Scientist: What surface of the target does this antibody Fv cover?

Colleague: It covers helices, strand residues and adjoining loops of a bacterial CRM domain-containing protein, where hydrophobic side chains lie among charged ones. All structures and binding changes here are computed predictions, not laboratory measurements.

Scientist: The target sequence is: MTLNKAQLKTLKQLSHHLEPIILMGGKGLTEAVHKEIDLALDSHELIKIKLSSKEKAEKELLAETICKKHDATLIAQIGHVITIYRKSQKPSDSEGA

The starting antibody is: VH: DVQLQESGPSLVKPSQTLSLTCSVTGDPFATFEFSWIRKFPGNRLEYMGYVSIFGSKRYNPSLKSRISITRDTSKNQYYLDLNSVTTEDTATYYCANMNSGYWGQGTLVTVSA VL: DIVLTQSPATLSVTPGNSVSLSCRASQSVSRSLHWYQQKSHESPRLLIKFASTRHSGIPSRFSGSGSGTDFTLSINSVETEDFGMYFCQQLLSSPATFGGGTKLEIK

A model of the two together, with the target as the first chain:
């Protein structure tokens, strides 16, 4: 799903008010962390993740890997915290009737 | 600086629709997701559902056939409709922004013939 | 749904003593766990967000710890205003769920 310019602006504004919901630990980007990311995106759509690496190239690779695996859009990256967005894939709109 | 206020009837008859409004004032960033939660007699809390940043809805599966959550962003209002209520729906109903921890004061709704 | 199990159900304490309240999740919720206090006839009051971060205005005698499945709320030197219900809540997976609560009461 492609975000339009207005949606991106809104998400960037909202990202300033979020705290990381997922903190990558010393084991890095494990399958358990991937499962947590998927659940969090489904539940909240816009989340922050604190990455385990402080090296610029490693942070960029982690961000790219996470976004590609989860089909998520990178909204912001400040230090070792990324903000990503994915529209919920199981919304109740089709089931709420 | 966000304030949430629930409003609606305090008494609803069985089989009717319970309709509540959450009015939001303060920080314009209150366009975050908004949730409805209820507290039953006996202190059990139940998450009912939410509306997301761009209007997608996620309902507790236990309520999915009966619940509707909608919003009017021009009025900063969020709505809860719960159809076909029974006495088991008697509870205090809250609207909340779960990320920031802002909760309304709650409104007690009694379902009684 | 992720089940949160709080223990003990009731905890009696003399003011000035310290207590710990437990919340255990049926599966990992990472650090996406909040602690609330609720007194009679009041709205829930957020105490601890994301397992260990004290919410603005919450006294330093409240602290939280844990990640994954096991979480603890600690209250050092309980004061008379602290008596009431305490709930944990997970926000990682929809639907968000709450624990059954721990009642903190005067001994």
């Amino acid at each position: 799903m492609t975000l339009n310019k207005a949606q991106l602006k809104t998400l960037k504004q909202l990202s300033h008010h979020l705290e990381p919901i997922i903190l990558m630990g010393g084991k890095g980007l494990t399958e358990a962390v991937h499962k947590e990311i998927d659940l969090a995106l489904d539940s909240h759509e816009l989340i922050k993740i604190k990455l385990s690496s402080k090296e610029k190239a490693e942070k960029e690779l982690l961000a790219e890997t996470i976004c590609k695996k989860h089909d998520a859009t990178l909204i912001a990256q400040i230090g070792h915290v990324i903000t990503i967005y994915r529209k919920s894939q199981k919304p109740s709109d089709s089931e709420g009737a | 600086d966000v304030q949430l206020q629930e409003s609606g009837p305090s008494l609803v008859k069985p089989s009717q629709t319970l309709s509540l409004t959450c009015s939001v004032t303060g920080d314009p960033f209150a366009t975050f997701e908004f949730s409805w939660i209820r507290k039953f007699p006996g202190n059990r809390l139940e998450y009912m559902g939410y509306v997301s940043i761009f209007g997608s809805k996620r309902y507790n599966p236990s309520l999915k056939s009966r619940i509707s959550i909608t919003r009017d962003t021009s009025k900063n209002q969020y709505y809860l409709d719960l159809n076909s209520v029974t006495t088991e729906d008697t509870a205090t109903y809250y609207c909340a922004n779960m990320n920031s921890g802002y909760w309304g004061q709650g409104t007690l709704v009694t379902v009684s013939a | 749904d992720i089940v949160l199990t709080q223990s003990p159900a009731t905890l009696s304490v003399t003011p000035g003593n310290s207590v710990s309240l437990s919340c255990r999740a049926s599966q990992s919720v990472s650090r996406s766990l909040h602690w609330y206090q609720q007194k009679s006839h009041e709205s829930p009051r957020l105490l601890i967000k994301f397992a260990s971060t004290r919410h603005s205005g919450i006294p330093s005698r409240f602290s939280g710890s844990g990640s994954g499945t096991d979480f603890t709320l600690s209250i050092n030197s309980v004061e008379t205003e602290d008596f009431g219900m305490y709930f944990c809540q997970q926000l990682l997976s929809s639907p968000a769920t709450f624990g059954g609560g721990t009642k903190l009461e005067i001994k």

Colleague: HC and LC mark the antibody's heavy and light chains. Numbering runs sequentially along each chain, and the baseline is the best design so far.

Scientist: What does threonine in place of HC Lys57 do?

Colleague: This CDR-H2 lysine pairs backbones with target Ser92 and rests against Asp93. Predicted affinity stays about level. Threonine still bonds to target Ser92 and meets Ser94, while neighboring HC Arg58 and Tyr59 lose hydrogen bonds.

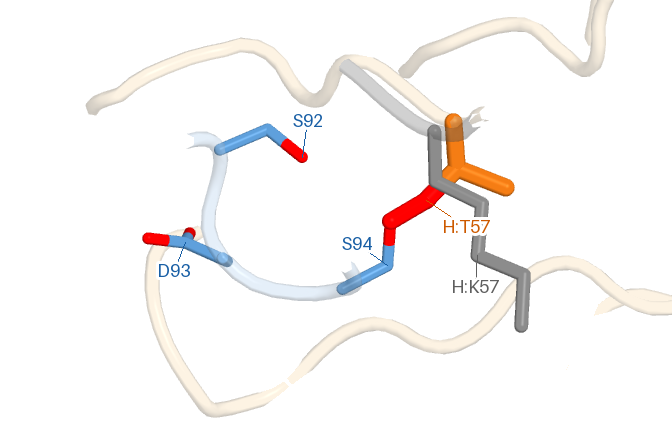
Threonine (orange) in place of HC Lys57 (gray), with target Ser92, Asp93 and Ser94 in blue. Dashes in these pictures mark polar contacts in a single prediction; the text goes by what most predictions agree on, which may be fewer bonds.

Scientist: And threonine in place of LC Ser93, in CDR-L3?

Colleague: The serine grazes target Leu39 and Ser43. The variant scores about even with the baseline. Threonine sits against target Leu39, apparently too small a gain to matter.

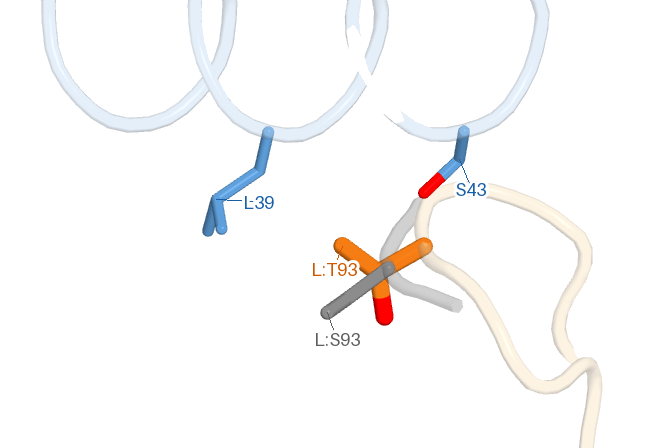
Threonine in place of LC Ser93, with target Leu39 and Ser43.

Scientist: Suppose arginine in place of HC Ala30 accompanies threonine in place of HC Lys57?

Colleague: The CDR-H1 alanine has no consistent partner; the lysine meets target Ser92 and Asp93. The calculation has no real preference. Arginine reaches target His17 and threonine bonds to Ser94, but HC Tyr59 lets go of target Ser92.

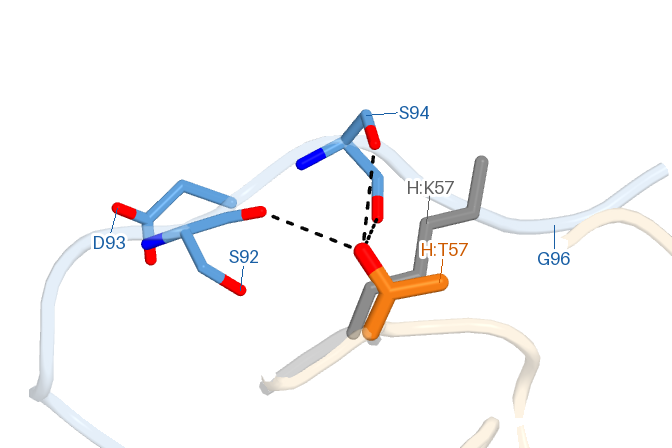
Threonine in place of HC Lys57, with target Ser92, Asp93 and Ser94.

Scientist: What about lysine in place of HC Phe54, with alanine in place of LC Leu91?

Colleague: The phenylalanine lies against target Gln7, Leu11 and Tyr85, and the leucine's backbone bonds to target His44. Predicted affinity falls sharply. No reliable binding arrangement emerges. Putting a charge on a largely hydrophobic patch may be costly, but either mutation could be responsible.

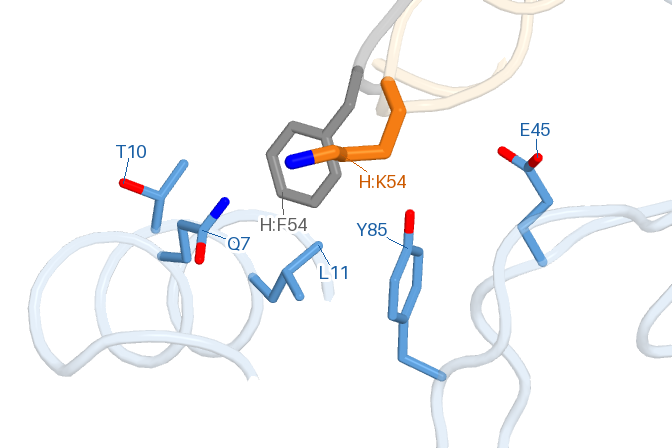
Lysine in place of HC Phe54, with target Gln7, Leu11 and Tyr85.

Scientist: How does aspartate in place of LC Ser32 fare?

Colleague: This CDR-L1 serine contacts target Ile21. Predicted binding is essentially unchanged. Aspartate only brushes target His44, and nearby hydrogen bonds rearrange, with those to His44 lost. The contacts don't explain why that is tolerated.

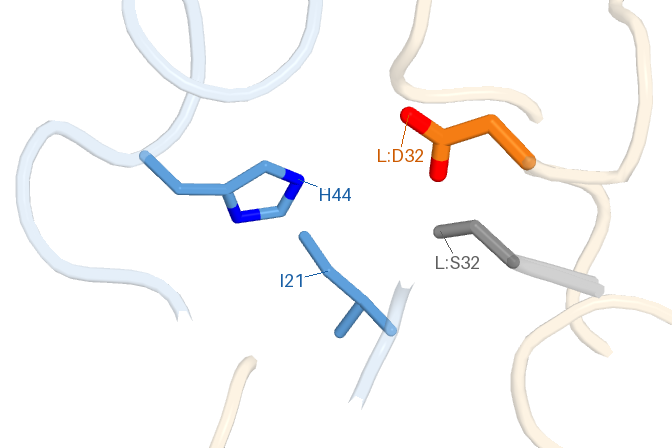
Aspartate in place of LC Ser32, with target Ile21 and His44.

Scientist: And tyrosine in place of HC Arg58, plus arginine in place of LC Lys49?

Colleague: HC Arg58 bonds to target Asp42's backbone and touches Lys90; the framework lysine forms a salt bridge with target Glu19. The pair scores much like the baseline. Tyrosine makes only glancing contact, while the new arginine keeps the positive charge and the bridge.

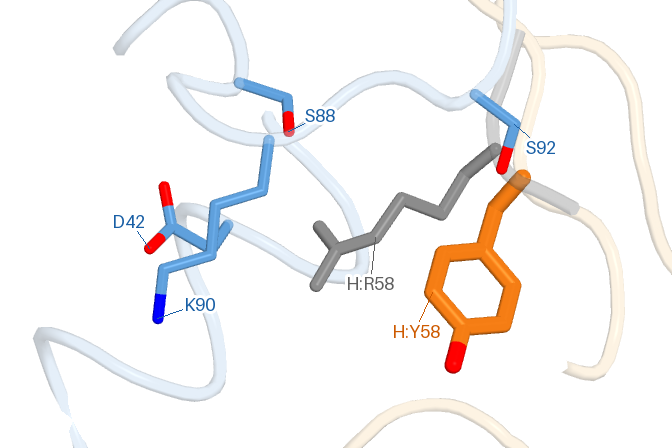
Tyrosine in place of HC Arg58, with target Asp42, Lys90 and Ser92.

Scientist: What about phenylalanine in place of HC Thr31, with tyrosine in place of HC Asn99?

Colleague: The threonine skims target Leu14, and the CDR-H3 asparagine skims target Leu18 and His44. The modelled interface improves greatly, and both mutations enter the baseline. Phenylalanine meets target Thr10. Tyrosine nestles among target Leu18, Ile21, His44 and Ile47, bonding to the backbones of Glu19, Ile21 and Lys48. Its ring and hydroxyl plausibly fill an underused pocket, though this variant cannot divide the credit.

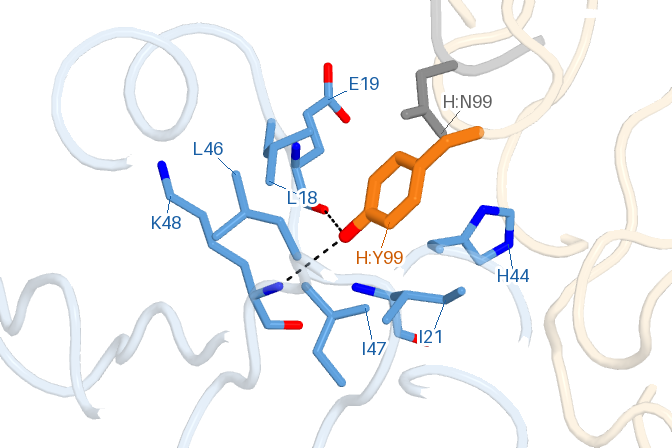
Tyrosine in place of HC Asn99, with target Leu18, Glu19, Ile21 and His44.

Scientist: What happens with methionine in place of HC Tyr99?

Colleague: The tyrosine holds that pocket through packing and hydrogen bonds. The variant scores far below the baseline. Methionine still touches target Ile21 and His44 but loses Leu18 and the backbone bonds, suggesting that hydrophobicity alone is insufficient.

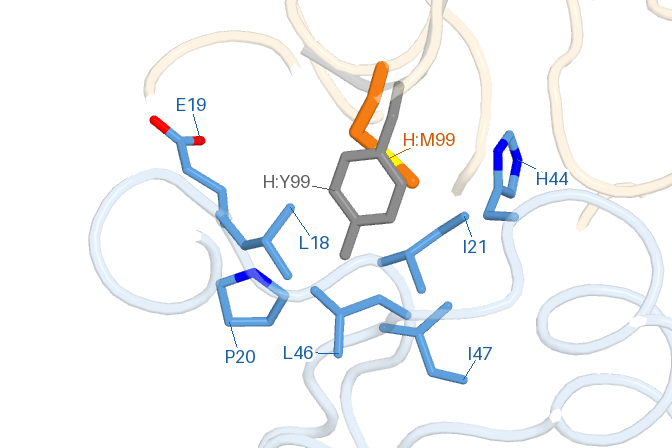
Methionine in place of HC Tyr99, with target Leu18, Ile21 and His44.

Scientist: And lysine in place of HC Tyr99, with threonine in place of HC Lys57?

Colleague: The tyrosine fills the pocket, while HC Lys57 now just grazes the target's tail. The calculation strongly disfavors the pair. The new lysine retains only target His44, and threonine bonds to target Gly96's backbone. Since that threonine is neutral in the starting design, losing the tyrosine is the likelier cause.

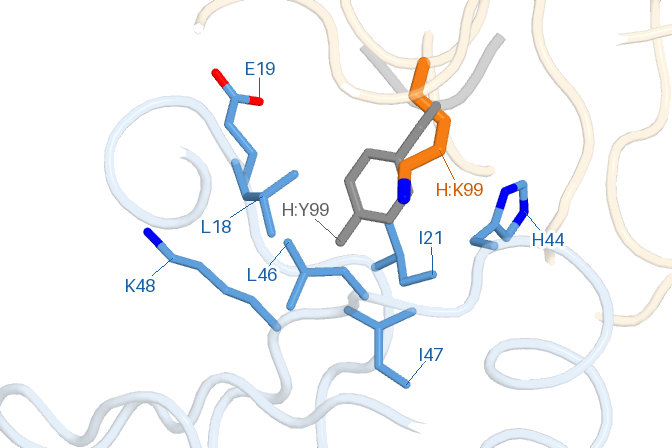
Lysine in place of HC Tyr99, with target Leu18, Ile21 and His44.

Scientist: What does glutamine in place of HC Phe32 do?

Colleague: This CDR-H1 ring leans on target Leu14. Predicted affinity rises, and glutamine joins the baseline. It keeps that contact, HC Phe29 also reaches target Leu14, and LC Arg31 bonds to target Pro20's backbone, although HC Tyr99 loses target Ile47 and Lys48. Perhaps a slimmer side chain lets its neighbors settle.

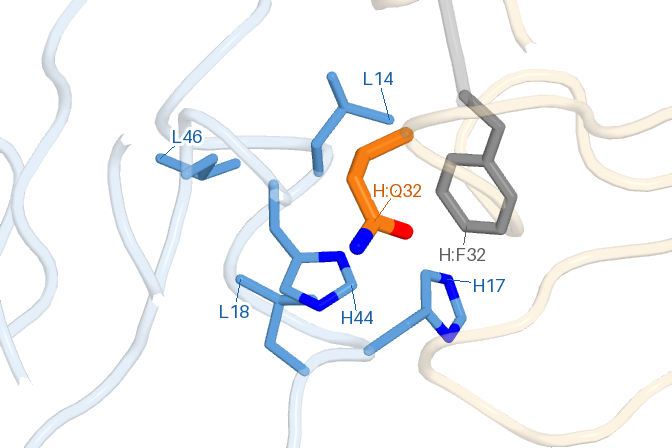
Glutamine in place of HC Phe32, with target Leu14, His17 and Leu18.

Scientist: How about tyrosine in place of HC Arg58 and arginine in place of HC Tyr59?

Colleague: The old arginine now forms a salt bridge with target Asp42 and bonds to Ser88; the old tyrosine brushes the tail. Predicted affinity hardly moves, so the baseline stands. The new tyrosine scarcely engages, but the new arginine pairs with target Asp93, possibly trading one salt bridge for another.

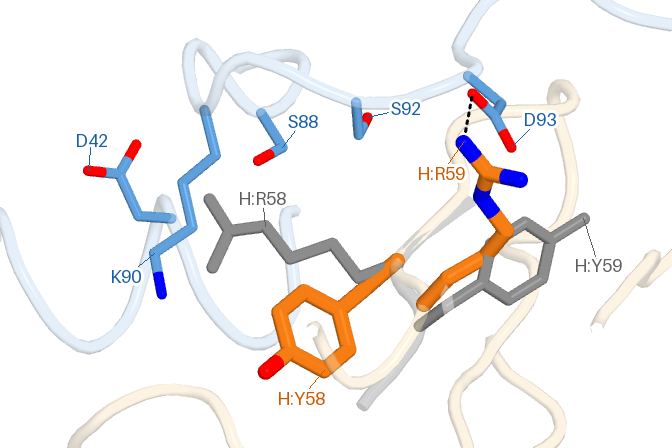
Tyrosine in place of HC Arg58 and arginine in place of HC Tyr59, with target Asp42 and Asp93.

Scientist: And asparagine in place of LC Leu91, with isoleucine in place of LC Leu92?

Colleague: These leucines cover target Ile21, Glu36, Leu39 and Ala40, and their backbones bond to His44 and Ser43. The change is expected to hurt. The antibody shifts, with asparagine bonding to target Ser43 and Lys90, and isoleucine keeping only Leu39. The new polar contacts seem not to repay the lost packing.

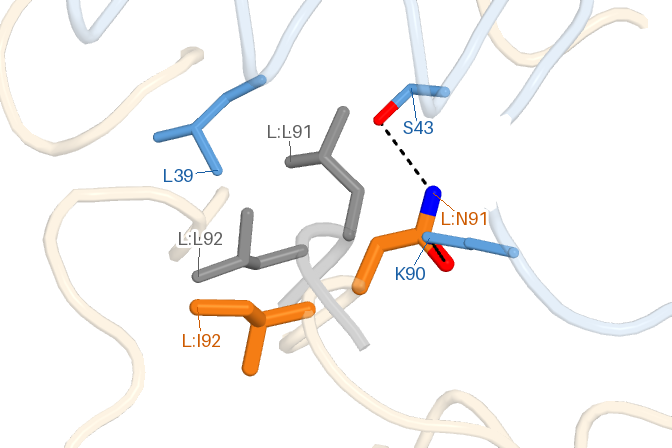
Asparagine in place of LC Leu91 and isoleucine in place of LC Leu92, with target Leu39, Ser43 and Lys90, the old binder overlaid on the new pose.

Scientist: What of tyrosine in place of LC Lys49, with tryptophan in place of LC Phe50?

Colleague: The lysine pairs with target Glu19, and the CDR-L2 phenylalanine covers target Ile21. The modelled interface deteriorates markedly. In a shifted pose, tyrosine meets target Ile21 and tryptophan reaches Glu36 and Ala40. The lost salt bridge and the added bulk could both contribute.

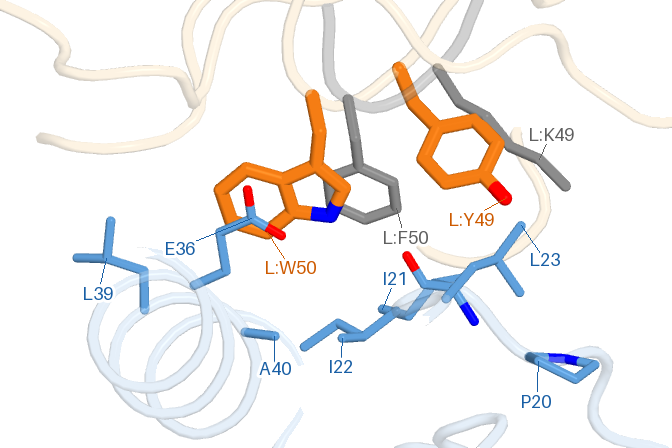
Tyrosine in place of LC Lys49 and tryptophan in place of LC Phe50, with target Ile21, Glu36 and Ala40, the old binder overlaid on the new pose.

Scientist: And aspartate in place of HC Ser52?

Colleague: This CDR-H2 serine hydrogen-bonds to target Glu45. Predicted affinity falls steeply. The antibody can no longer be placed with confidence, but repulsion between neighboring carboxylates is a reasonable inference.

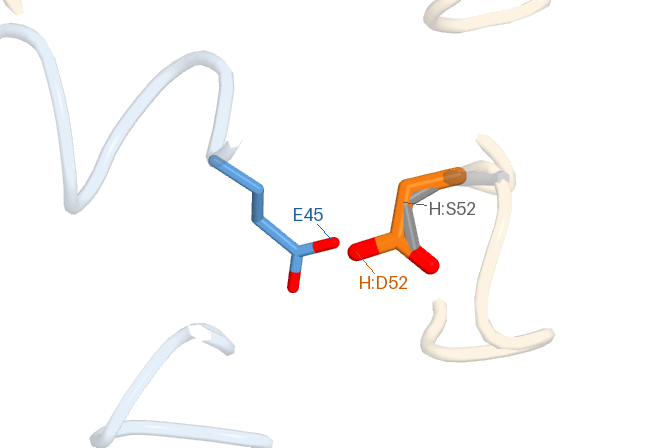
Aspartate in place of HC Ser52, overlaid on the earlier pose, with target Glu45.

Scientist: What about leucine in place of HC Ile53, with alanine in place of LC Leu91?

Colleague: The isoleucine contacts target Leu11, Leu14 and Leu46; LC Leu91 meets target Ile21 and His44. This variant scores far below the baseline. The new leucine misses target Leu46, and alanine merely grazes Ser43. Thinner packing at either site could explain it.

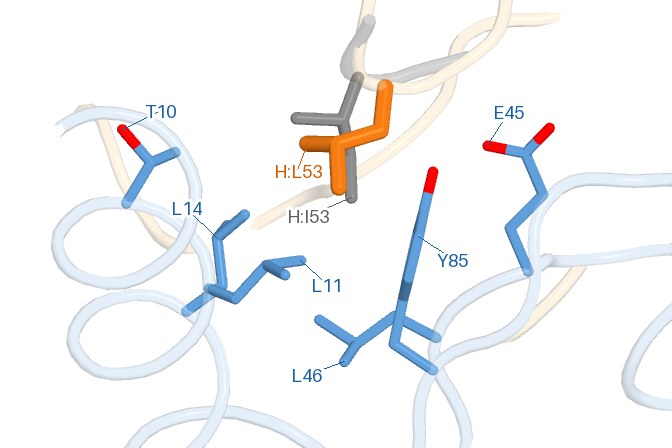
Leucine in place of HC Ile53, with target Leu11, Leu14 and Leu46.

Scientist: And asparagine in place of HC Tyr99?

Colleague: Here the tyrosine touches target Leu18, Ile21 and His44 and bonds to Glu19's backbone. The reversion is strongly disfavored by the calculation. The pose moves, and asparagine hardly reaches target Leu18. With HC Phe31 still present, this isolates the tyrosine's importance, probably as an anchor.

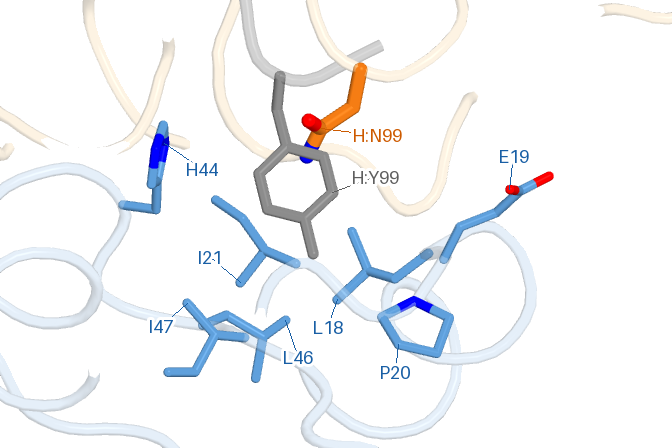
Asparagine in place of HC Tyr99, with target Leu18, Glu19, Ile21 and His44.

Scientist: Which design comes out best overall?

Colleague: The one with phenylalanine in place of HC Thr31, glutamine in place of HC Phe32 and tyrosine in place of HC Asn99. Its interface is confidently modelled, and its predicted affinity is far above the starting design's.

Its sequence is: VH: DVQLQESGPSLVKPSQTLSLTCSVTGDPFAFQEFSWIRKFPGNRLEYMGYVSIFGSKRYNPSLKSRISITRDTSKNQYYLDLNSVTTEDTATYYCANMYSGYWGQGTLVTVSA VL: DIVLTQSPATLSVTPGNSVSLSCRASQSVSRSLHWYQQKSHESPRLLIKFASTRHSGIPSRFSGSGSGTDFTLSINSVETEDFGMYFCQQLLSSPATFGGGTKLEIK

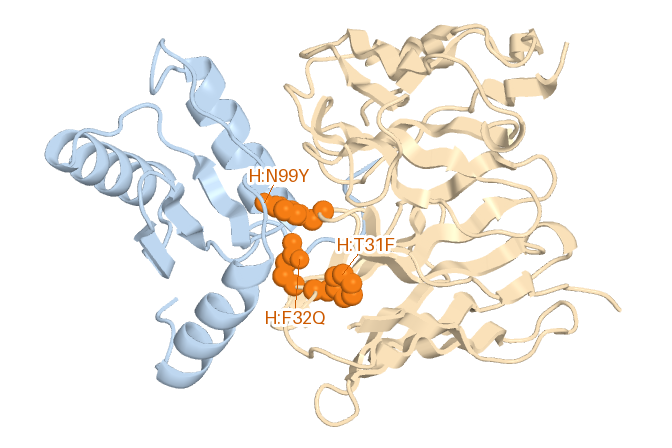
The final complex, with the target pale blue, the binder pale orange and the changed side chains as orange spheres.

Scientist: So what does this target want from a binder?

Colleague: The predictions favor tyrosine at HC 99, with its ring among target Leu18, Ile21 and His44 and a hydrogen bond to the backbone. They prefer glutamine to phenylalanine at HC 32, and small, neutral serine at HC 52 facing target Glu45. HC Phe31's own contribution is unresolved.

From paired mutations only, they also favor keeping hydrophobic HC Ile53 and Phe54 around target Leu11, LC Leu91 and Leu92 over target Ile21 and Leu39, and LC Phe50 beside a positive charge at LC 49 for target Glu19. HC 57 to 59, near the target's tail, appear tolerant. The changes to avoid are methionine, lysine or asparagine at HC 99, an acid facing target Glu45, extra aromatic bulk at LC 49 and 50 together, and probably smaller or polar side chains on the hydrophobic patches covered by CDR-H2 and CDR-L3.